# A minibinder against a dTTP/UTP pyrophosphatase

A phenylalanine sits at the heart of this site, on a target helix between a glutamate and a lysine. The target is the dTTP/UTP pyrophosphatase of a Saprospiraceae bacterium, and the binder is a helical protein of 63 residues. Every structure and outcome here is computed, with no binding measurements behind it.

Target sequence: MITKCILGSQSPRRQELMTLMGIPFEVRVSDVEENFPENMDVRTVAEFLAIKKANSLIPSLQEHEILITADSTVICNNAIYNKPADEQDAIRILKELSGKKHEVITGVWIGDKNLGESFSEKTYVTFSPLSHDKIEYYIKNYQPFDKAGAYGIQDWFGLTCVTEIQGSYTNVMGLPTHLVYEKLQKYFKLNS

Starting binder: DDEELRALARRNGVAYEDYVAYRERLRDAEDEEEAEEAREEFVRVLAEAVEEYIARRERLERQ

Predicted starting complex, target first:
Amino acid sequence: MITKCILGSQSPRRQELMTLMGIPFEVRVSDVEENFPENMDVRTVAEFLAIKKANSLIPSLQEHEILITADSTVICNNAIYNKPADEQDAIRILKELSGKKHEVITGVWIGDKNLGESFSEKTYVTFSPLSHDKIEYYIKNYQPFDKAGAYGIQDWFGLTCVTEIQGSYTNVMGLPTHLVYEKLQKYFKLNS
Amino acid sequence: DDEELRALARRNGVAYEDYVAYRERLRDAEDEEEAEEAREEFVRVLAEAVEEYIARRERLERQ
């Protein structure tokens, strides 16, 4: 019986990372809401949401299937920065992150129909000071509305506005690939 | 058997039986208020399971 990975994410970046790791996968969509308790520690939220997605998908798993779910949060000053609702929200988010170090935490759940585990990884990202014109240029030309924190690390913003990354680059993209690859070893043979 | 699997799931932050109950409440909800109540209850139950799981993991890592 051949083990098969199910990626519980429609994120193009997570799908790209799975491909680059050399892991064949199928996408299976989770339809759970992204809500979480108001009083939850903001640094736990990504792992909580990854687990919540796993809960919705586990009932559909077959015996040979391994599920991977993930969620990423952008945190600055103990506040979570979601995907922007519109252009004005994106402007607000980038102005608030301007010139500061923020945290990106990705939570992951990996398991089969019987048992799994979750974990999270934190990466610090520092922005240069951002002029209003630079923010407007980025939003108009790159439309970062599908990204928490209103930016992509691998696009023009990452090349021109990020001065430091402490931790994993791929964690900022949406998966801590080193940890994911390591954890998958228990389910099937990977190059190690 | 089923009890061991349920206990194991709760140890890993999974609340499968509670998820099933929540889906049934959503299906049976007569209005949006009842649907919201079902969503909030599941979030509360899952948060408790996740907090217990993380606390247990951290305790084991200190040993």

Each step swaps binder residues in the running best, initially the starting design.

## The helix bearing Glu47 and Phe48

Step 1 swaps Arg57 to Phe. The arginine, on the binder's third helix, forms a salt bridge with target Glu47 and a hydrogen bond to the Ser118 backbone. The variant scores far below the start and has no reliable placement. Phenylalanine can make neither polar link, which probably explains the loss.

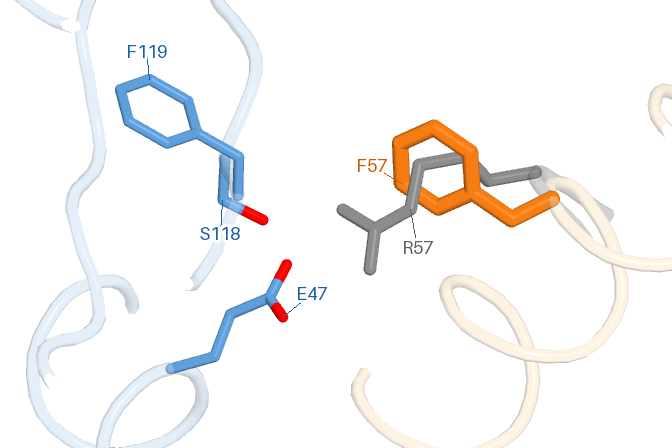
Arg57 to Phe overlaid on the earlier pose near Glu47 and Ser118, with the old side chain gray, the new orange and target residues blue. Only one of the repeated predictions is pictured each time, with dashes for its possible hydrogen bonds; the text counts only contacts that most of the models share.

Step 2 combines Asn12 to Gln, Ala47 to Phe and Val50 to Asp. Asn12, on the first helix, grazes the target; Ala47 nestles against target Pro37, Met40 and Phe48, and Val50 against Phe48 and Ile51. Predicted binding is sharply reduced, and the docking is uncertain. Crowding at 47 and a buried charge at 50 are both plausible causes.

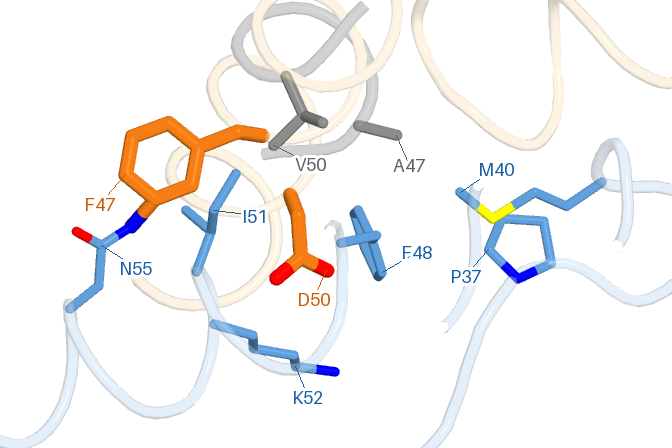
Ala47 to Phe and Val50 to Asp by target Met40, Phe48 and Ile51.

## Asn35 and Lys52

In step 3, Arg39 to Tyr replaces a third-helix residue with no lasting target contact. Predicted binding is improved, and Tyr39 is carried forward. It lies against target Asn35 and hydrogen-bonds to Asn35 and Lys52. A neutral ring with a hydroxyl likely suits the lysine's surroundings better than another positive charge.

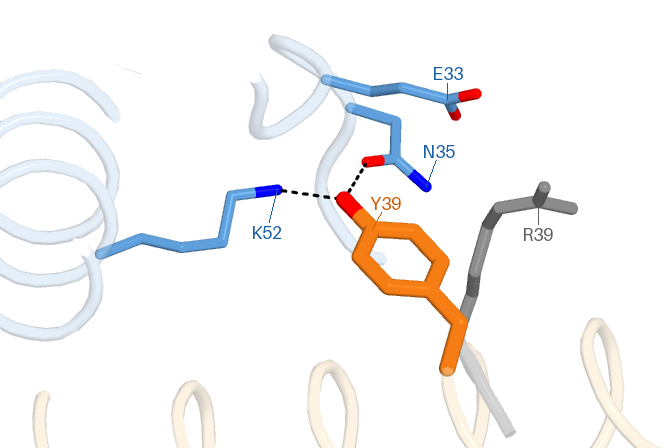
Arg39 to Tyr beside target Glu33, Asn35 and Lys52.

Step 4 takes Val43 to Glu, where valine rests on target Phe36 and Pro37. Predicted binding is essentially unchanged, so valine stays. Glutamate keeps that packing and adds a salt bridge to target Lys52, but binder Tyr39 stops packing against Asn35. Gain and loss may cancel.

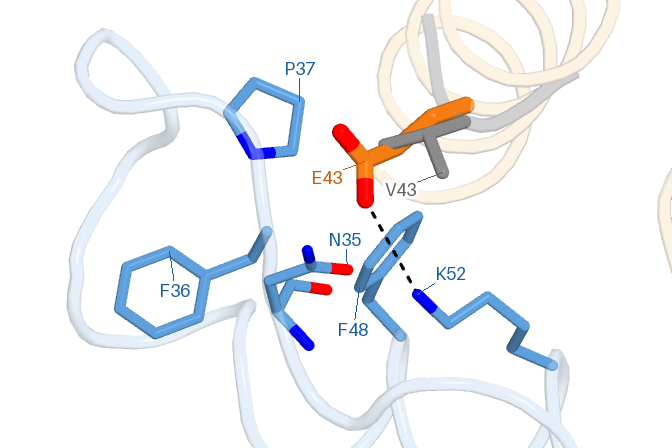
Val43 to Glu near target Phe36, Pro37 and Lys52.

## The flanks of the site

Step 5 pairs Tyr16 to Asn with Arg57 to Ser. Tyr16, on the second helix, covers target Ile58 and Pro59, while Arg57 holds Glu47 and Ser118. The pair scores far below the running best, with no convincing fit. Both replacements may be too short to reach the old partners.

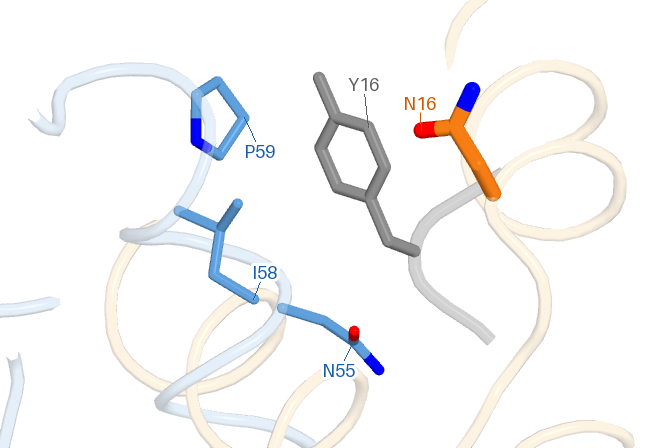
Tyr16 to Asn overlaid on the earlier pose by target Ile58 and Pro59.

Ala9 to Phe and Tyr39 to Leu make up step 6. Ala9 brushes target Gly116, and Tyr39 bonds to Asn35 and Lys52. Predicted binding is greatly reduced and the placement is doubtful. Leucine cannot supply those hydrogen bonds, though a bulky ring at 9 could also be responsible.

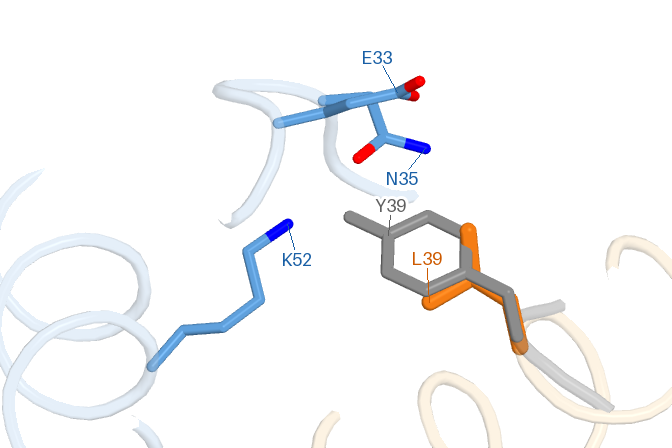
Tyr39 to Leu overlaid on the earlier pose near target Asn35 and Lys52.

Step 7 brings Asn12 to Phe, Glu51 to Met and Tyr53 to Phe. Asn12 skims target Ile51, Asn55, Trp109 and Gly116. Glu51 touches target Met40 and bonds to the Asp41 backbone, and Tyr53 bonds to the Ser118 backbone. The result scores far below the running best, without a dependable pose. Added bulk or lost hydrogen bonds could account for it.

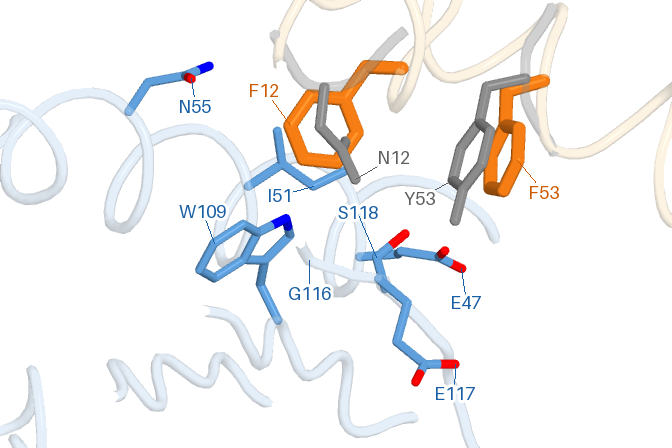
Asn12 to Phe and Tyr53 to Phe near target Ile51, Trp109 and Ser118.

Step 8 tries Val43 to Leu and Glu51 to Tyr, whose old side chains meet target Phe36 and Pro37, and Met40 and Asp41, respectively. Predicted binding is reduced by a wide margin, and no clear binding mode emerges. Either larger side chain might fit poorly against this loop.

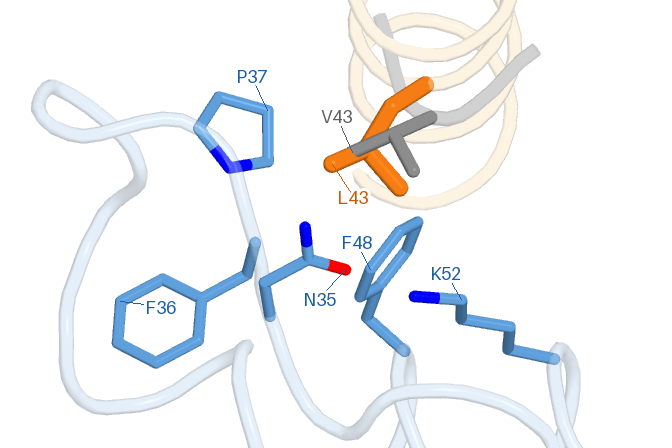
Val43 to Leu beside target Phe36, Pro37 and Phe48.

Step 9 joins Asn12 to Leu with Arg57 to Asp, changing the light contact near target Trp109 and the salt bridge to Glu47. It scores far below the running best and cannot be placed with confidence. Aspartate would plausibly repel Glu47, although the leucine may contribute.

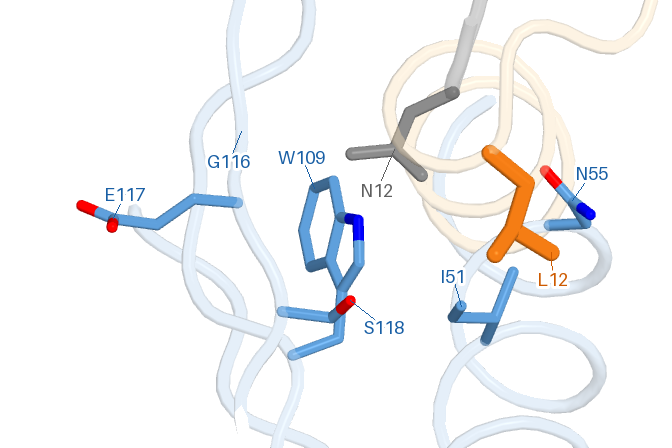
Asn12 to Leu overlaid on the earlier pose by target Ile51, Asn55 and Trp109.

## The loop from Glu33 to Asp41, and the nearby strands

Step 10 swaps Asp1 to Ser, Val43 to Asn and Glu51 to Met. Asp1 has no steady partner, Val43 lies on target Phe36 and Pro37, and Glu51 meets Met40 and Asp41. This design scores above the running best and replaces it. Ser1 remains free, Asn43 hydrogen-bonds to target Asn35 and Lys52, and Met51 packs against Met40 and Thr44. The polar links and the nonpolar packing may both help, but their shares are unknown.

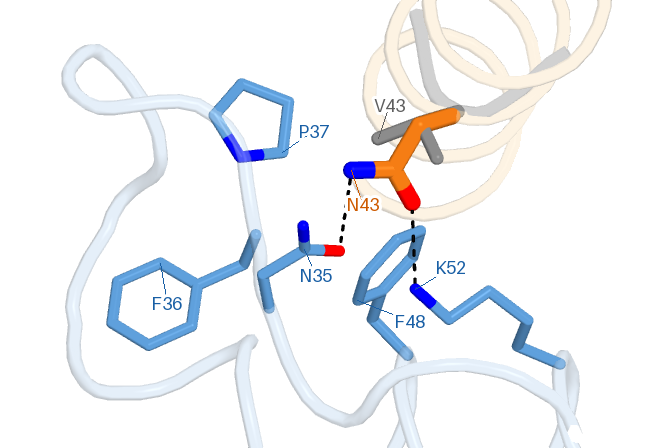
Val43 to Asn near target Asn35 and Lys52.

Step 11 returns to Asn12 to Phe and Tyr53 to Phe. Here Asn12 has no regular contact, and Tyr53 only grazes target Glu47 and Ser118. Predicted binding is strongly reduced. Phe53 grazes the same residues, and Phe12 packs against target Ile51, Asn55 and Trp109. However, binder Tyr19 leaves Ser56, and Tyr39 loses its bonds to Asn35 and the Glu33 backbone. The ring at 12 may gain its contacts by levering others apart.

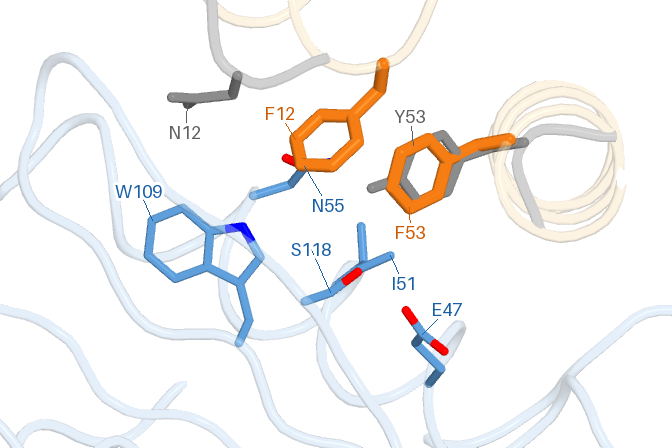
Asn12 to Phe and Tyr53 to Phe near target Trp109 and Ser118, with the old binder overlaid on the new pose.

In step 12, Asp31 to Ser and Glu36 to Arg alter a loop residue and a third-helix residue, neither in steady contact with the target. Predicted binding is improved, and both are kept. Ser31 stays unengaged, while Arg36 forms a salt bridge with target Glu33. Matching that acid's charge is the likeliest reason, though the swap is not tested alone.

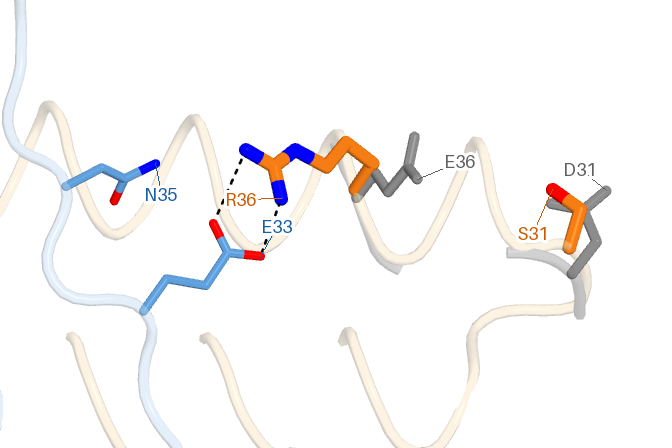
Glu36 to Arg and Asp31 to Ser, with target Glu33 and Asn35.

## Along the binder's third helix

Step 13 makes Asn12 to Trp, Ala47 to Met and Ile54 to Phe. Asn12 now touches target Ile58 and bonds to the Leu115 backbone; Ala47 meets Pro37, Met40 and Phe48, and Ile54 meets Thr44 and Glu47. The variant scores far below the running best, its position unresolved. All three swaps add bulk, suggesting overcrowding.

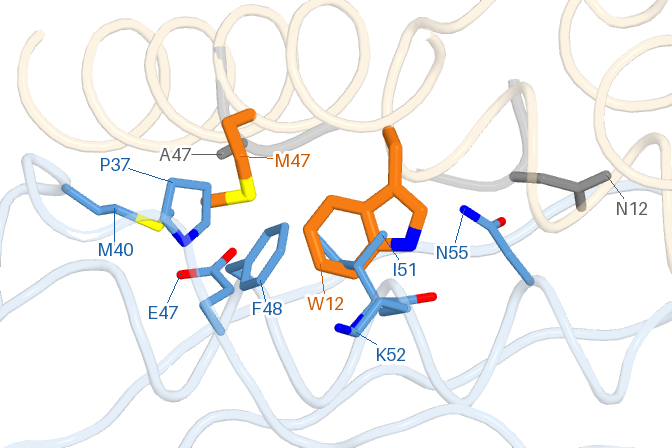
Asn12 to Trp and Ala47 to Met overlaid on the earlier pose near target Met40, Phe48 and Ile51.

Step 14 restores three starting residues: Tyr39 to Arg, Asn43 to Val and Met51 to Glu. Tyr39 and Asn43 both bond to target Asn35 and Lys52, and Met51 rests on Met40 and Thr44. Predicted binding is much reduced, and the binder shifts. Arg39 finds no stable partner, Val43 lies on target Pro37 and Phe48, and Glu51 regains Asp41. The first helix gains contacts, but binder Tyr16 and Tyr19 lose some. Dismantling the network around Asn35 and Lys52 probably costs more than is recovered.

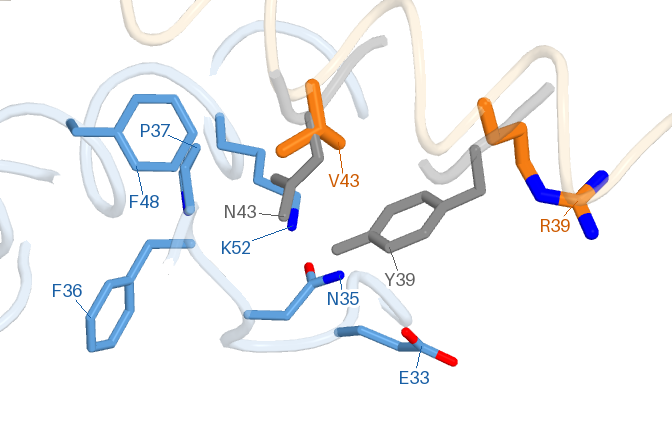
Asn43 to Val and Tyr39 to Arg by target Asn35, Pro37 and Lys52.

Step 15 couples Phe42 to Tyr with Tyr53 to Phe. Phe42 leans on target Lys52, and Tyr53 bonds to the Ser118 backbone. The design scores above the running best and is kept. Tyr42 retains its packing and adds a hydrogen bond to target Asn55, the likely gain, while Phe53 makes only glancing contact. Since Phe53 is tolerated here, Phe12 becomes the stronger suspect in steps 7 and 11.

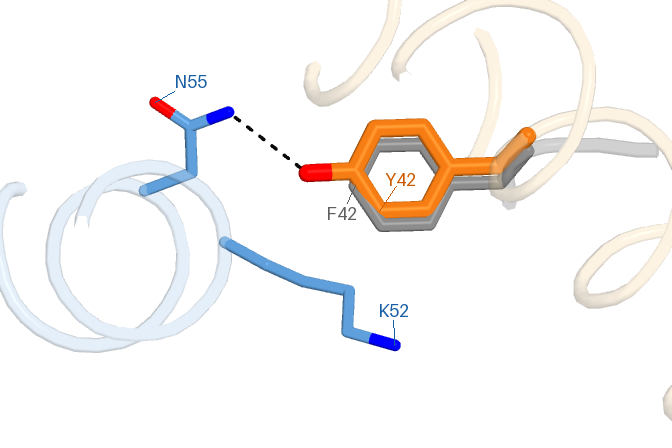
Phe42 to Tyr beside target Lys52 and Asn55.

## The whole interface

The best design overall carries the swaps from steps 3, 10, 12 and 15. It scores far above the start, with a confidently predicted interface.

Final binder: SDEELRALARRNGVAYEDYVAYRERLRDAESEEEAREAYEEYNRVLAEAVMEFIARRERLERQ

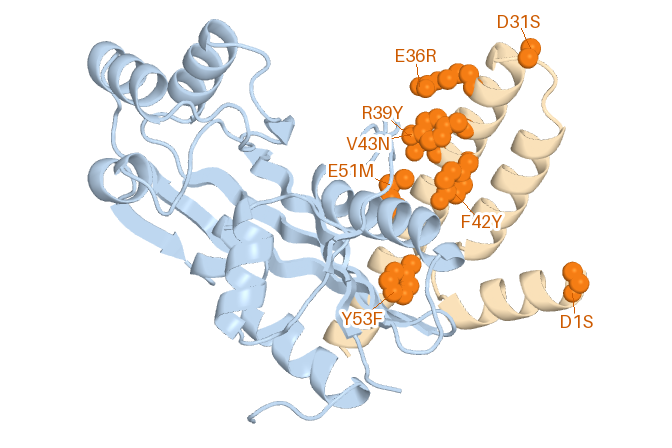
The final complex, target pale blue and binder pale orange, with side chains that differ from the start as orange spheres.

The predictions favor a compact nonpolar core, with binder Leu46, Ala47 and Val50 around target Phe48, and Met51 and Ile54 by Thr44. Binder Tyr16 and Tyr19 add aromatic packing around target Asn55.

Around that core, they favor matched polar groups. Binder Tyr39, Tyr42 and Asn43 offer hydrogen bonds to target Asn35, Lys52 and Asn55, while Arg36 and Arg57 pair with target Glu33 and Glu47.

The clearest thing to avoid is losing Arg57. Bulk at binder positions 12 and 47, a charge at 50 and removal of Tyr39 also look unfavorable, though each appears only alongside other swaps.